The nanobody covered a mostly helical surface of pseudo histidine-containing phosphotransfer protein 2, from flowering plants. There, a hydrophobic patch of leucine, valine and phenylalanine lay among glutamines, serines and acidic residues.

Target sequence: MEYSNLRRQIIFMKKNLFDQGYLDEQFNQLEELQDESSPNFVEEVAALFFKDSSRLLTNIEQAIDKYPQDFYRLDSLVQQLKGSGSSIGALRMKNECSVFKVNCNDRNLEGCRRSLQKMKREHATLKQKLESYFQLLRQVGPRDYAVSSRK

Starting nanobody: AVQLQASGGGFVQPGGSLRLSCAASGFTFIIFLMGWFRQAPGKEREFVSAINLFRGTTYYADSVKGRFTISRDNSKNTVYLQMNSLRAEDTATYYCAAGNLVISTRLSDYDYWGQGTQVTVSS

Backbone model:
């Protein structure tokens, strides 16, 4: 009974993450690579993303404050963030990185500042949602990690 | 600055072998995917092989399966392409590439590129 309810919660939570655009197909590719020899692979990739993206967001914020007219520097930093988001399938983050890059190309500092704020909110939201997803996966144990990969 | 340094190209007779290498440096974040693309004169750049640096999972274009083997040395951030049973149609400039995705064979998903190394297979 509780196993069936947890399984349904996992399936529903994952579906919502995709339907609301938080994740893209890269995330499914990660889950398909996870196996019994590597039972935490997807969570490990997510951890690397959040560590890297937190550092990059701090760097972008500092660069806007210290070098507000250096759009090459801003574009380079956000390209790194976009790349890091691609590794986990962080679709909303990737999309906002693209908006930031357009603002860099247009030399629109106000646009860059607005986009940075949106990126920070999307980052925090995704972190909360993925932590909840992984916490739920841990409750069903390693033998059932493949439940989320079934369609 | 991000750098991908490719080497190991040359002339070889049909049926021969070559080993390409590509060293990555200057990355400030984890790269998950390194690979090789090739471009013959007058043709579009095409996927050859890739390896996931985190898991070691390998990917090959159908035209090179069984003949080419990609491998890695993560301590040096270097990948290798062992090319055996080379054919005239393998003649191309070979480019090392890196990307942030866990898997992709699409050229547009690789954001970092090395300079090419020439492979010529001819009698």
């Amino acid at each position: 009974m509780e196993y069936s309810n947890l399984r349904r919660q996992i399936i529903f939570m994952k579906k919502n993450l995709f339907d609301q655009g938080y994740l893209d197909e890269q995330f499914n590719q990660l889950e398909e690579l996870q196996d019994e020899s590597s039972p935490n692979f997807v969570e490990e990739v997510a951890a690397l993303f959040f560590k890297d993206s937190s550092r990059l967001l701090t760097n972008i914020e500092q660069a806007i404050d210290k070098y507000p007219q250096d759009f090459y520097r801003l574009d380079s930093l956000v390209q790194q963030l976009k790349g890091s988001g691609s590794s986990i399938g962080a679709l909303r983050m990737k999309n906002e990185c693209s908006v930031f890059k357009v603002n860099c190309n247009d030399r629109n500092l106000e646009g860059c500042r607005r986009s940075l704020q949106k990126m920070k909110r999307e980052h925090a939201t995704l972190k909360q949602k993925l932590e909840s997803y992984f916490q739920l996966l841990r409750q069903v144990g390693p033998r059932d990690y493949a439940v989320s990969s079934r369609k | 600055a991000v750098q991908l340094q490719a080497s190991g190209g040359g002339f070889v007779q049909p049926g021969g072998s070559l080993r390409l290498s590509c060293a990555a440096s200057g990355f400030t974040f984890i790269i998950f995917l390194m690979g090789w693309f090739r471009q013959a004169p007058g043709k579009e750049r095409e996927f050859v092989s890739a390896i996931n640096l985190f898991r070691g999972t390998t990917y090959y274009a159908d035209s090179v399966k069984g003949r080419f083997t990609i491998s890695r040395d993560n301590s040096k951030n270097t990948v290798y392409l062992q090319m055996n049973s080379l054919r005239a149609e393998d003649t191309a400039t070979y480019y090392c590439a890196a990307g942030n995705l866990v898997i992709s064979t699409r050229l547009s998903d690789y954001d970092y590129w090395g300079q090419g190394t020439q492979v010529t297979v001819s009698s």

Residues were numbered sequentially along each chain, not by an antibody scheme. All structures and binding outcomes were computational estimates, and none was measured.

In the starting model, I30 of the binder's CDR1 loop rested on target L48, and F32 on target V45 and S87. In CDR2, F54 met target F41. CDR3 residues N100 to I103 covered target Q26, Q29, L33, G83 and S86. Every edit was made to the binder, and each variant was built on and compared with the running best, initially the starting design.

## Variant 1: V102->L

V102->L, in CDR3, was predicted to impair binding. The valine had packed against target Q26 and L33, whereas the leucine variant could not be placed reliably on the target. Both side chains are hydrophobic, so the extra length or different branching of leucine may have fitted poorly.

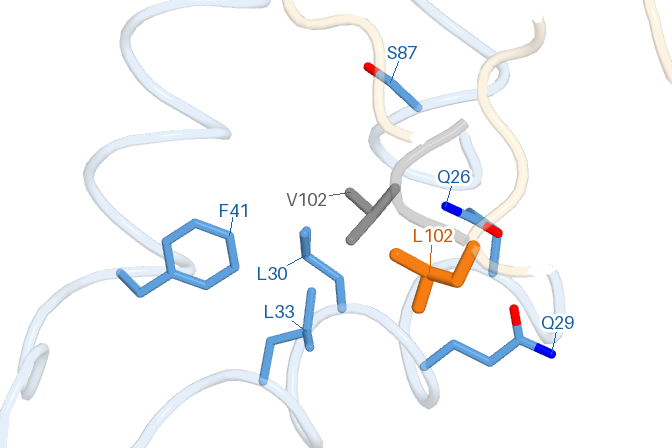
V102->L near target Q26, Q29, L30 and L33, with the old side chain gray, the new one orange and target residues blue. Each close-up shows one of several predicted models, with close polar atoms joined by dashes; only those that persist from model to model count as bonds in the text.

## Variant 2: F54->R + L101->G

The pair F54->R + L101->G was predicted to be damaging. Binder F54 had lain against target F41, and binder L101 against target Q26 and S86. No dependable binding arrangement emerged afterward. Exchanging a ring for a charge, removing the leucine side chain or loosening CDR3 could each have contributed.

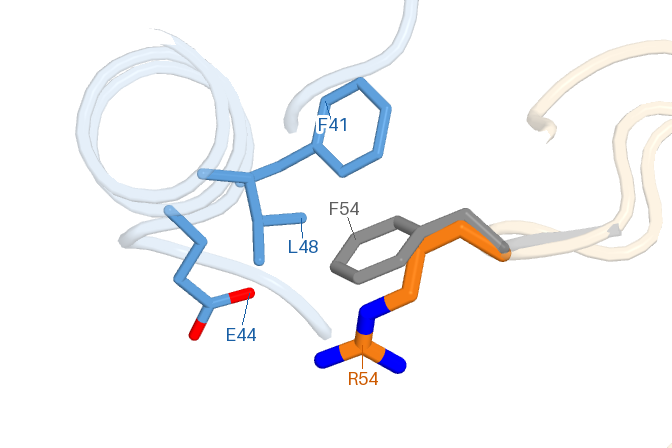
F54->R beside target F41, E44 and L48, with the variant overlaid on the earlier design's pose.

## Variant 3: F29->S

F29->S, in CDR1, was predicted to be advantageous and entered the running best. The phenylalanine had only grazed target D52 and Q80, while serine settled against target S84. A small polar residue plausibly suited this polar stretch of helix better than a bulky ring. The gain came despite the loss of a hydrogen bond from binder N100 to the backbone of target G83.

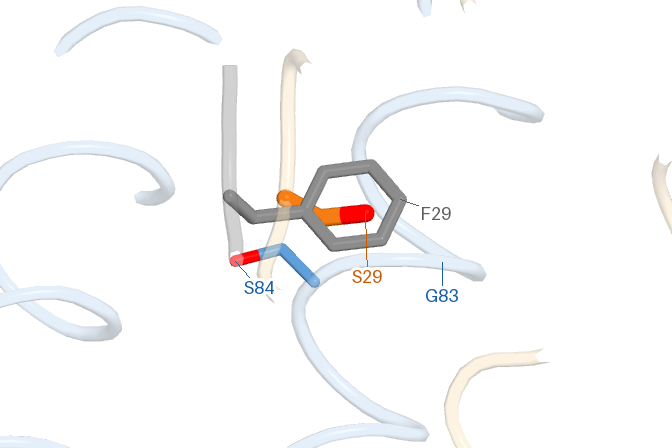
F29->S beside target G83 and S84, with the old binder overlaid on the new pose.

## Variant 4: N52->Q

In CDR2, N52->Q was predicted to improve binding and was carried forward with S29. Both amides made only marginal contact with target L33, but nearby binder F54 now packed against that leucine. The benefit may therefore have been indirect, arising from a change in how the loop sat on the hydrophobic patch.

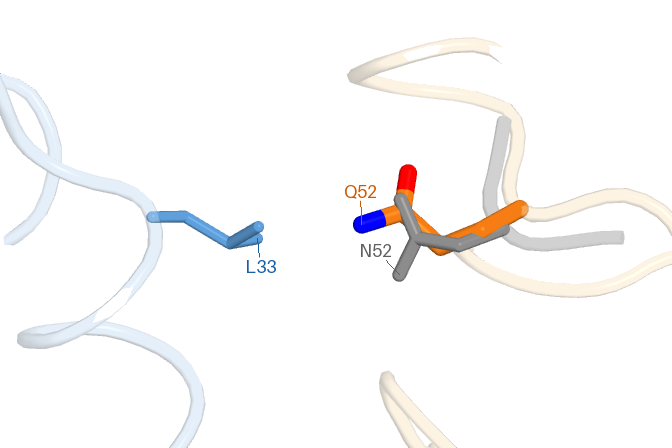
N52->Q next to target L33.

## Variant 5: R55->Y + V102->D

Together, R55->Y + V102->D were predicted to be severely damaging. In CDR2, R55 had packed against target L33, hydrogen-bonded to its backbone and formed a salt bridge with target D35. Binder V102 had contacted target Q29 and L33, with a backbone hydrogen bond to target Q26. The variant yielded no trustworthy complex. Tyrosine cannot supply the salt bridge, and aspartate would bring a charge against a leucine, so either edit or both could have been responsible.

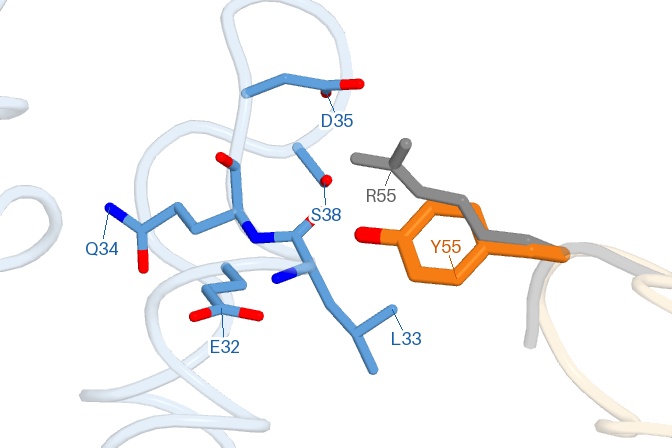
R55->Y near target L33, Q34 and D35, with the variant superimposed on the earlier design's pose.

## Variant 6: Y112->L

Binding was predicted to be impaired by Y112->L, at the end of CDR3. The tyrosine had brushed target G83, and leucine kept no consistent contact with the target. So small a difference in contacts did not readily explain the result, although the ring may have helped support the loop.

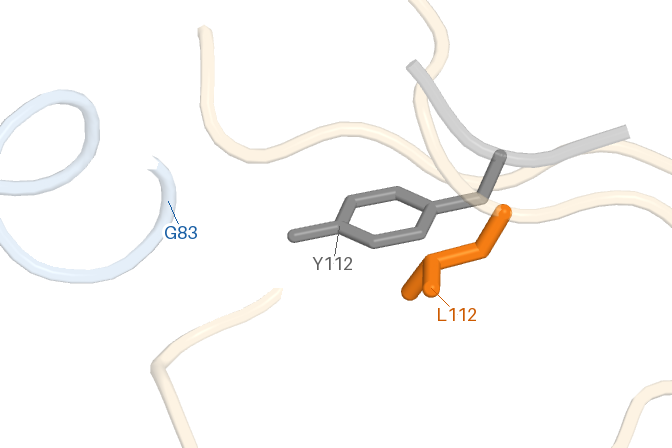
Y112->L near target G83.

## Variant 7: F54->R

On its own, F54->R was predicted to be tolerated, with no clear gain, and the running best kept phenylalanine. Arginine preserved the packing against target L33 and F41 and added a hydrogen bond to target S38. Its aliphatic stem apparently stood in for the ring, while the cost of partly burying a charge may have offset the new bond. This cast suspicion on L101->G in variant 2, although the background had since changed.

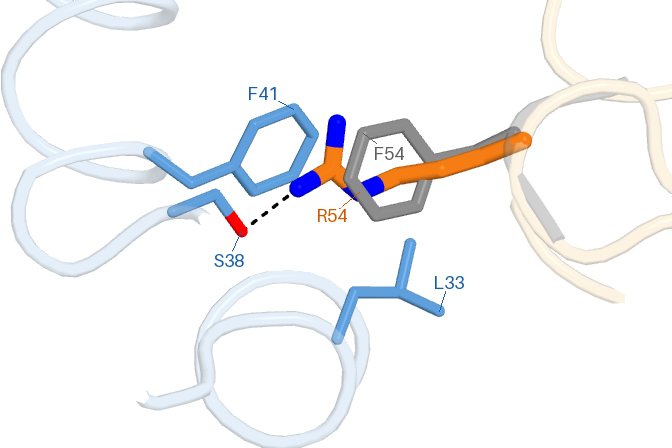
F54->R among target L33, S38 and F41.

## Variant 8: N100->S

The CDR3 edit N100->S was predicted to impair binding. Asparagine had lain across target G83, S86 and S87 and hydrogen-bonded to S87. Serine retained the backbone hydrogen bond to target Q26 and the packing against both target serines, but lost the G83 contact and the bond to S87. It was probably too short to span the same stretch of helix.

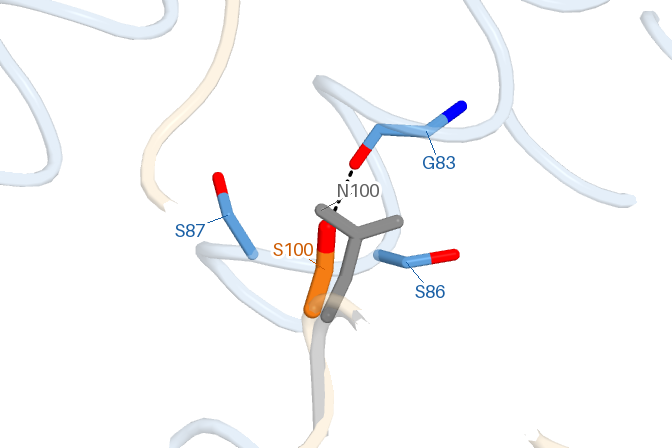
N100->S facing target G83, S86 and S87.

## Variant 9: F32->R

F32->R, in CDR1, was predicted to be highly damaging. The phenylalanine had nestled among target L30, L33, F41 and S87, and with arginine the binder's placement became uncertain. This largely hydrophobic site seemed to offer little compensation for a buried charge, unlike the surroundings of binder position 54, where arginine had found a polar partner.

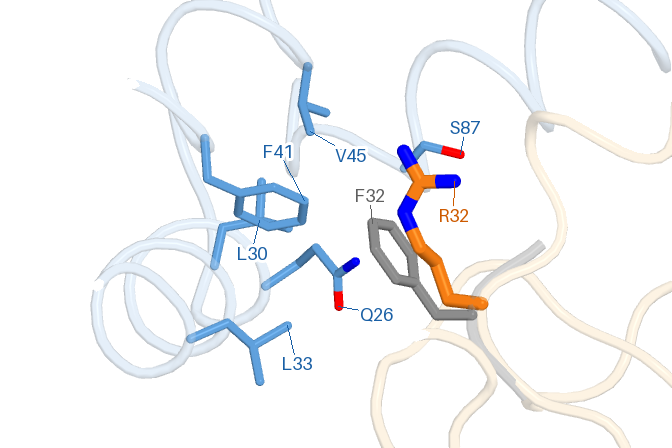
F32->R near target L30, L33, F41 and S87, with the variant overlaid on the earlier design's pose.

## Variant 10: I30->G

Removing a CDR1 side chain with I30->G was predicted to be damaging. Isoleucine had packed against target V45 and L48, and its backbone had hydrogen-bonded to target S87. Glycine only skimmed L48 and S87. Its neighbors adjusted: binder S29 left target S84 to contact L48 and hydrogen-bond to D52, and binder F32 reached target V45. These new contacts apparently did not make up for the lost hydrophobic packing and backbone bond.

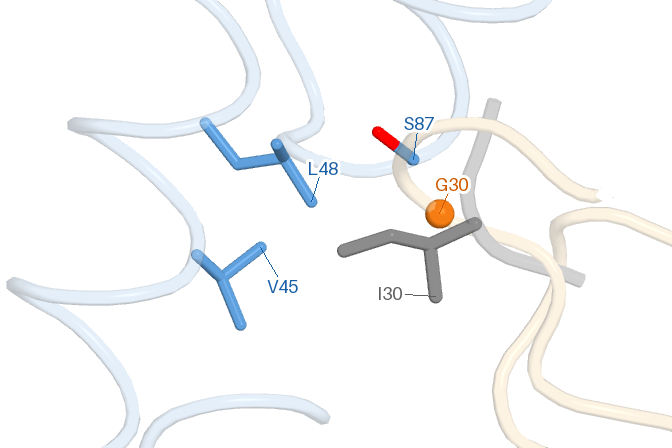
I30->G beside target V45, L48 and S87.

## Variant 11: F32->L + Y112->H

The combination F32->L + Y112->H was predicted to impair binding greatly. Binder F32 had occupied the site formed by target L30, L33, F41 and S87, while binder Y112 had lightly touched target G83. No convincing bound arrangement remained. The more extensive contacts of F32 made its replacement the likelier cause, but position 112 had also been sensitive in variant 6.

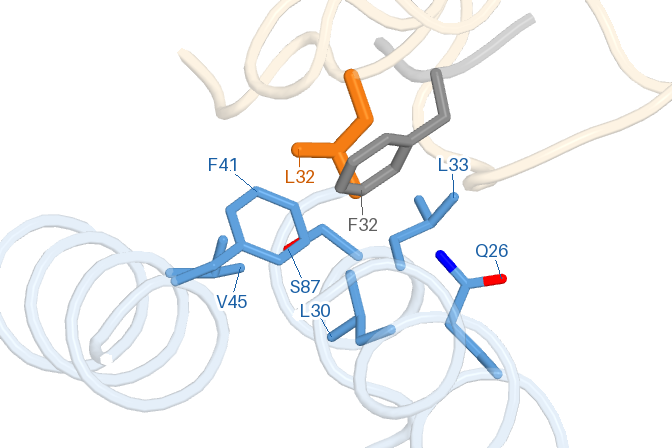
F32->L among target L30, L33, F41 and S87.

## Variant 12: V102->S

V102->S was predicted to be strongly damaging. Valine had rested against target Q29 and L33 while its backbone bonded to target Q26, and the serine variant could not be positioned with confidence. Serine could in principle make the same backbone bond, which pointed to the lost nonpolar bulk. Taken with variant 1, this suggested a need for a compact hydrophobic side chain.

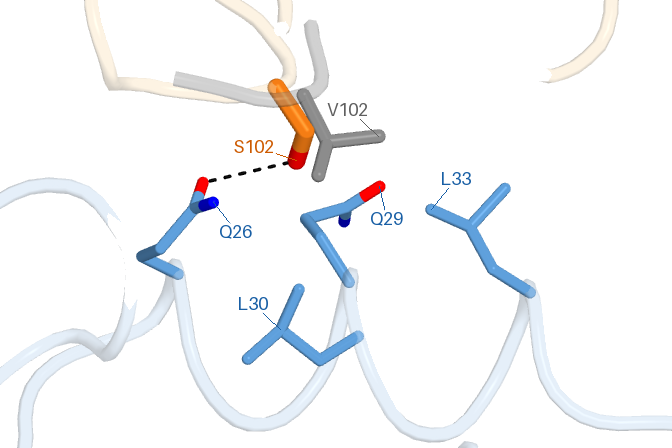
V102->S near target Q26, Q29, L30 and L33.

## Variant 13: F32->N + F54->V

With F32->N + F54->V, binding was predicted to be severely impaired. Both binder rings had covered target L33 and F41, and F32 had also reached target L30 and S87. The modelled complex was too uncertain to assign new contacts. A polar amide and a short valine probably covered the hydrophobic patch poorly, though their separate effects were not resolved.

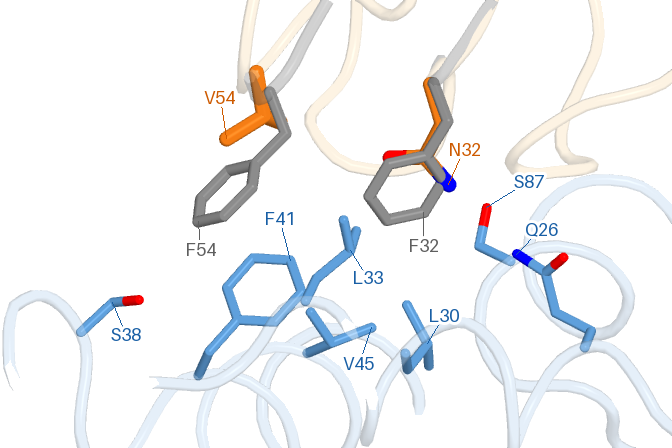
F32->N + F54->V near target L30, L33, F41 and S87, with the variant superimposed on the earlier design's pose.

## Variant 14: N100->T

N100->T was predicted to be damaging. Threonine kept the backbone hydrogen bond to target Q26 and still touched target S87, but gave up the hydrogen bond to S87 and the packing against target G83 and S86. A new contact between binder F32 and target V45 did not compensate. As with serine, a short hydroxyl side chain seemed a poor substitute for the longer amide.

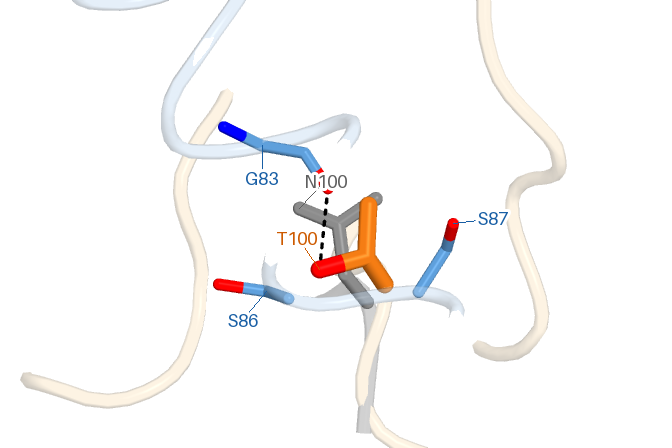
N100->T facing target G83, S86 and S87.

## Variant 15: F54->R + I103->S

F54->R + I103->S was predicted to improve binding, and both edits joined the running best. Arginine again packed against target L33 and F41 and hydrogen-bonded to target S38. In CDR3, isoleucine had scarcely reached target Q29, whereas serine formed a hydrogen bond with it. Because F54->R alone had been neutral on the same background, the gain probably came from giving that glutamine a polar partner, possibly in cooperation with the arginine.

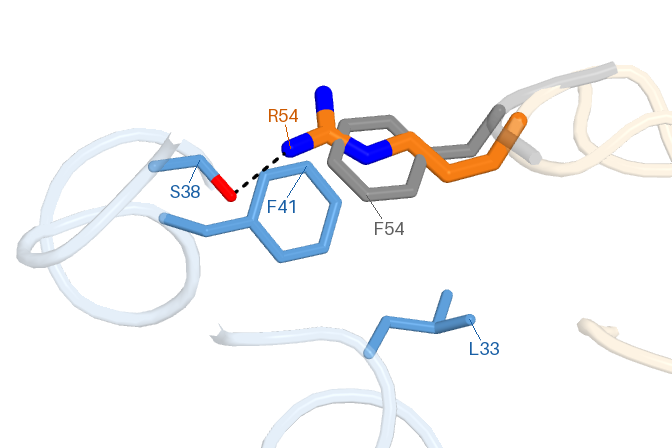
F54->R beside target L33, S38 and F41.

## Variant 16: S29->A

S29->A was predicted to be tolerated, making essentially no difference, so serine stayed. Alanine rested against target S84 just as serine had. The hydroxyl thus appeared dispensable, and the earlier advantage over phenylalanine more likely reflected small size than polarity.

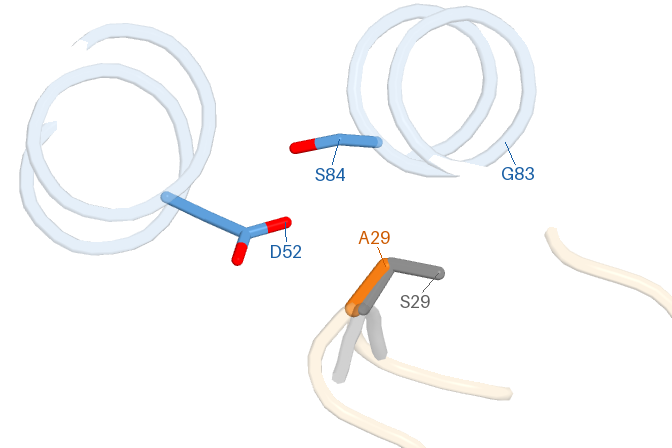
S29->A near target D52, G83 and S84.

## Variant 17: T28->W + R54->F

The edits T28->W + R54->F were predicted to impair binding. In CDR1, threonine had made glancing contact with target D52, R55 and Q80, and tryptophan packed against Q80. Phenylalanine at binder position 54 still covered target L33 and F41 but lost the bond to target S38. Binder I30 and N100 both gained hydrogen bonds to target S87, so the contacts gave no clear account of the decline, and neither edit could be blamed alone.

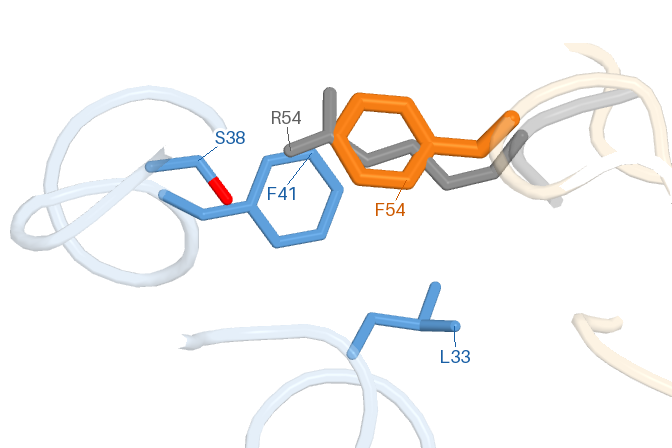
R54->F among target L33, S38 and F41.

## Variant 18: F32->L

As a single edit, F32->L was predicted to be severely damaging. Phenylalanine had packed against target L30, L33 and F41, while leucine made only faint contact with target Q26, L30, F41 and S87. The hydrogen bond from binder S103 to target Q29 also disappeared. Hydrophobicity alone seemed insufficient here, with the size and flat shape of the ring probably needed to fill the site.

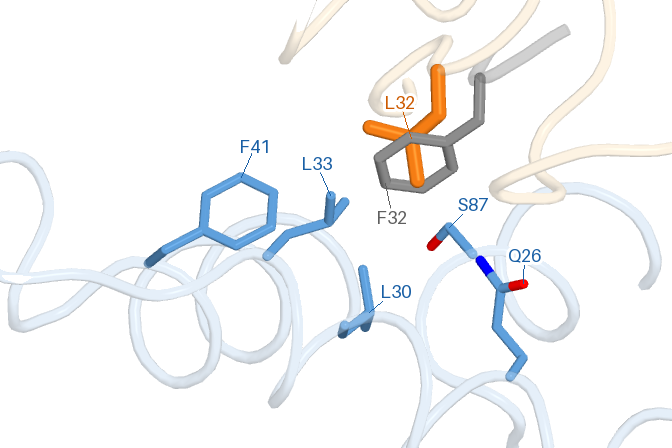
F32->L near target Q26, L30, L33, F41 and S87.

## The final design and the target's preferences

Variant 15 was the overall best, carrying F29->S + N52->Q + F54->R + I103->S. It was predicted to bind far better than the starting design, and its interface was modelled with moderate confidence.

Final nanobody: AVQLQASGGGFVQPGGSLRLSCAASGFTSIIFLMGWFRQAPGKEREFVSAIQLRRGTTYYADSVKGRFTISRDNSKNTVYLQMNSLRAEDTATYYCAAGNLVSSTRLSDYDYWGQGTQVTVSS

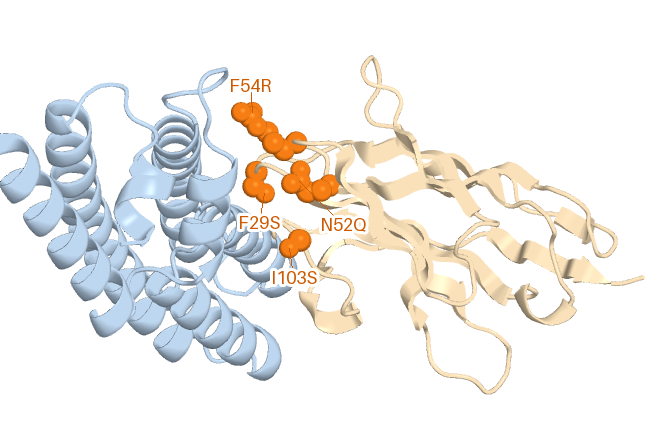
The whole final complex, with the target pale blue, the binder pale orange and the side chains that differ from the start as orange spheres.

The predictions favored a binder that covered target L30, L33 and F41 with well-fitted nonpolar groups: phenylalanine at position 32, a compact valine at 102, and either phenylalanine or the long stem of arginine at 54. Binder I30 extended this coverage to target V45.

Around that core, they favored asparagine at binder position 100 against target G83, S86 and S87, a small residue at 29 beside target S84, and glutamine at 52. Serine at 103, tested only alongside R54, supplied a polar partner for target Q29. Binder R55, paired with target D35, and binder L101, against target Q26, also appeared worth keeping, although neither was edited alone.

The predictions most strongly disfavored replacing the ring at binder position 32 or putting a polar residue at 102. They also weighed against leucine at 102 or 112, glycine at 30, and serine or threonine at 100.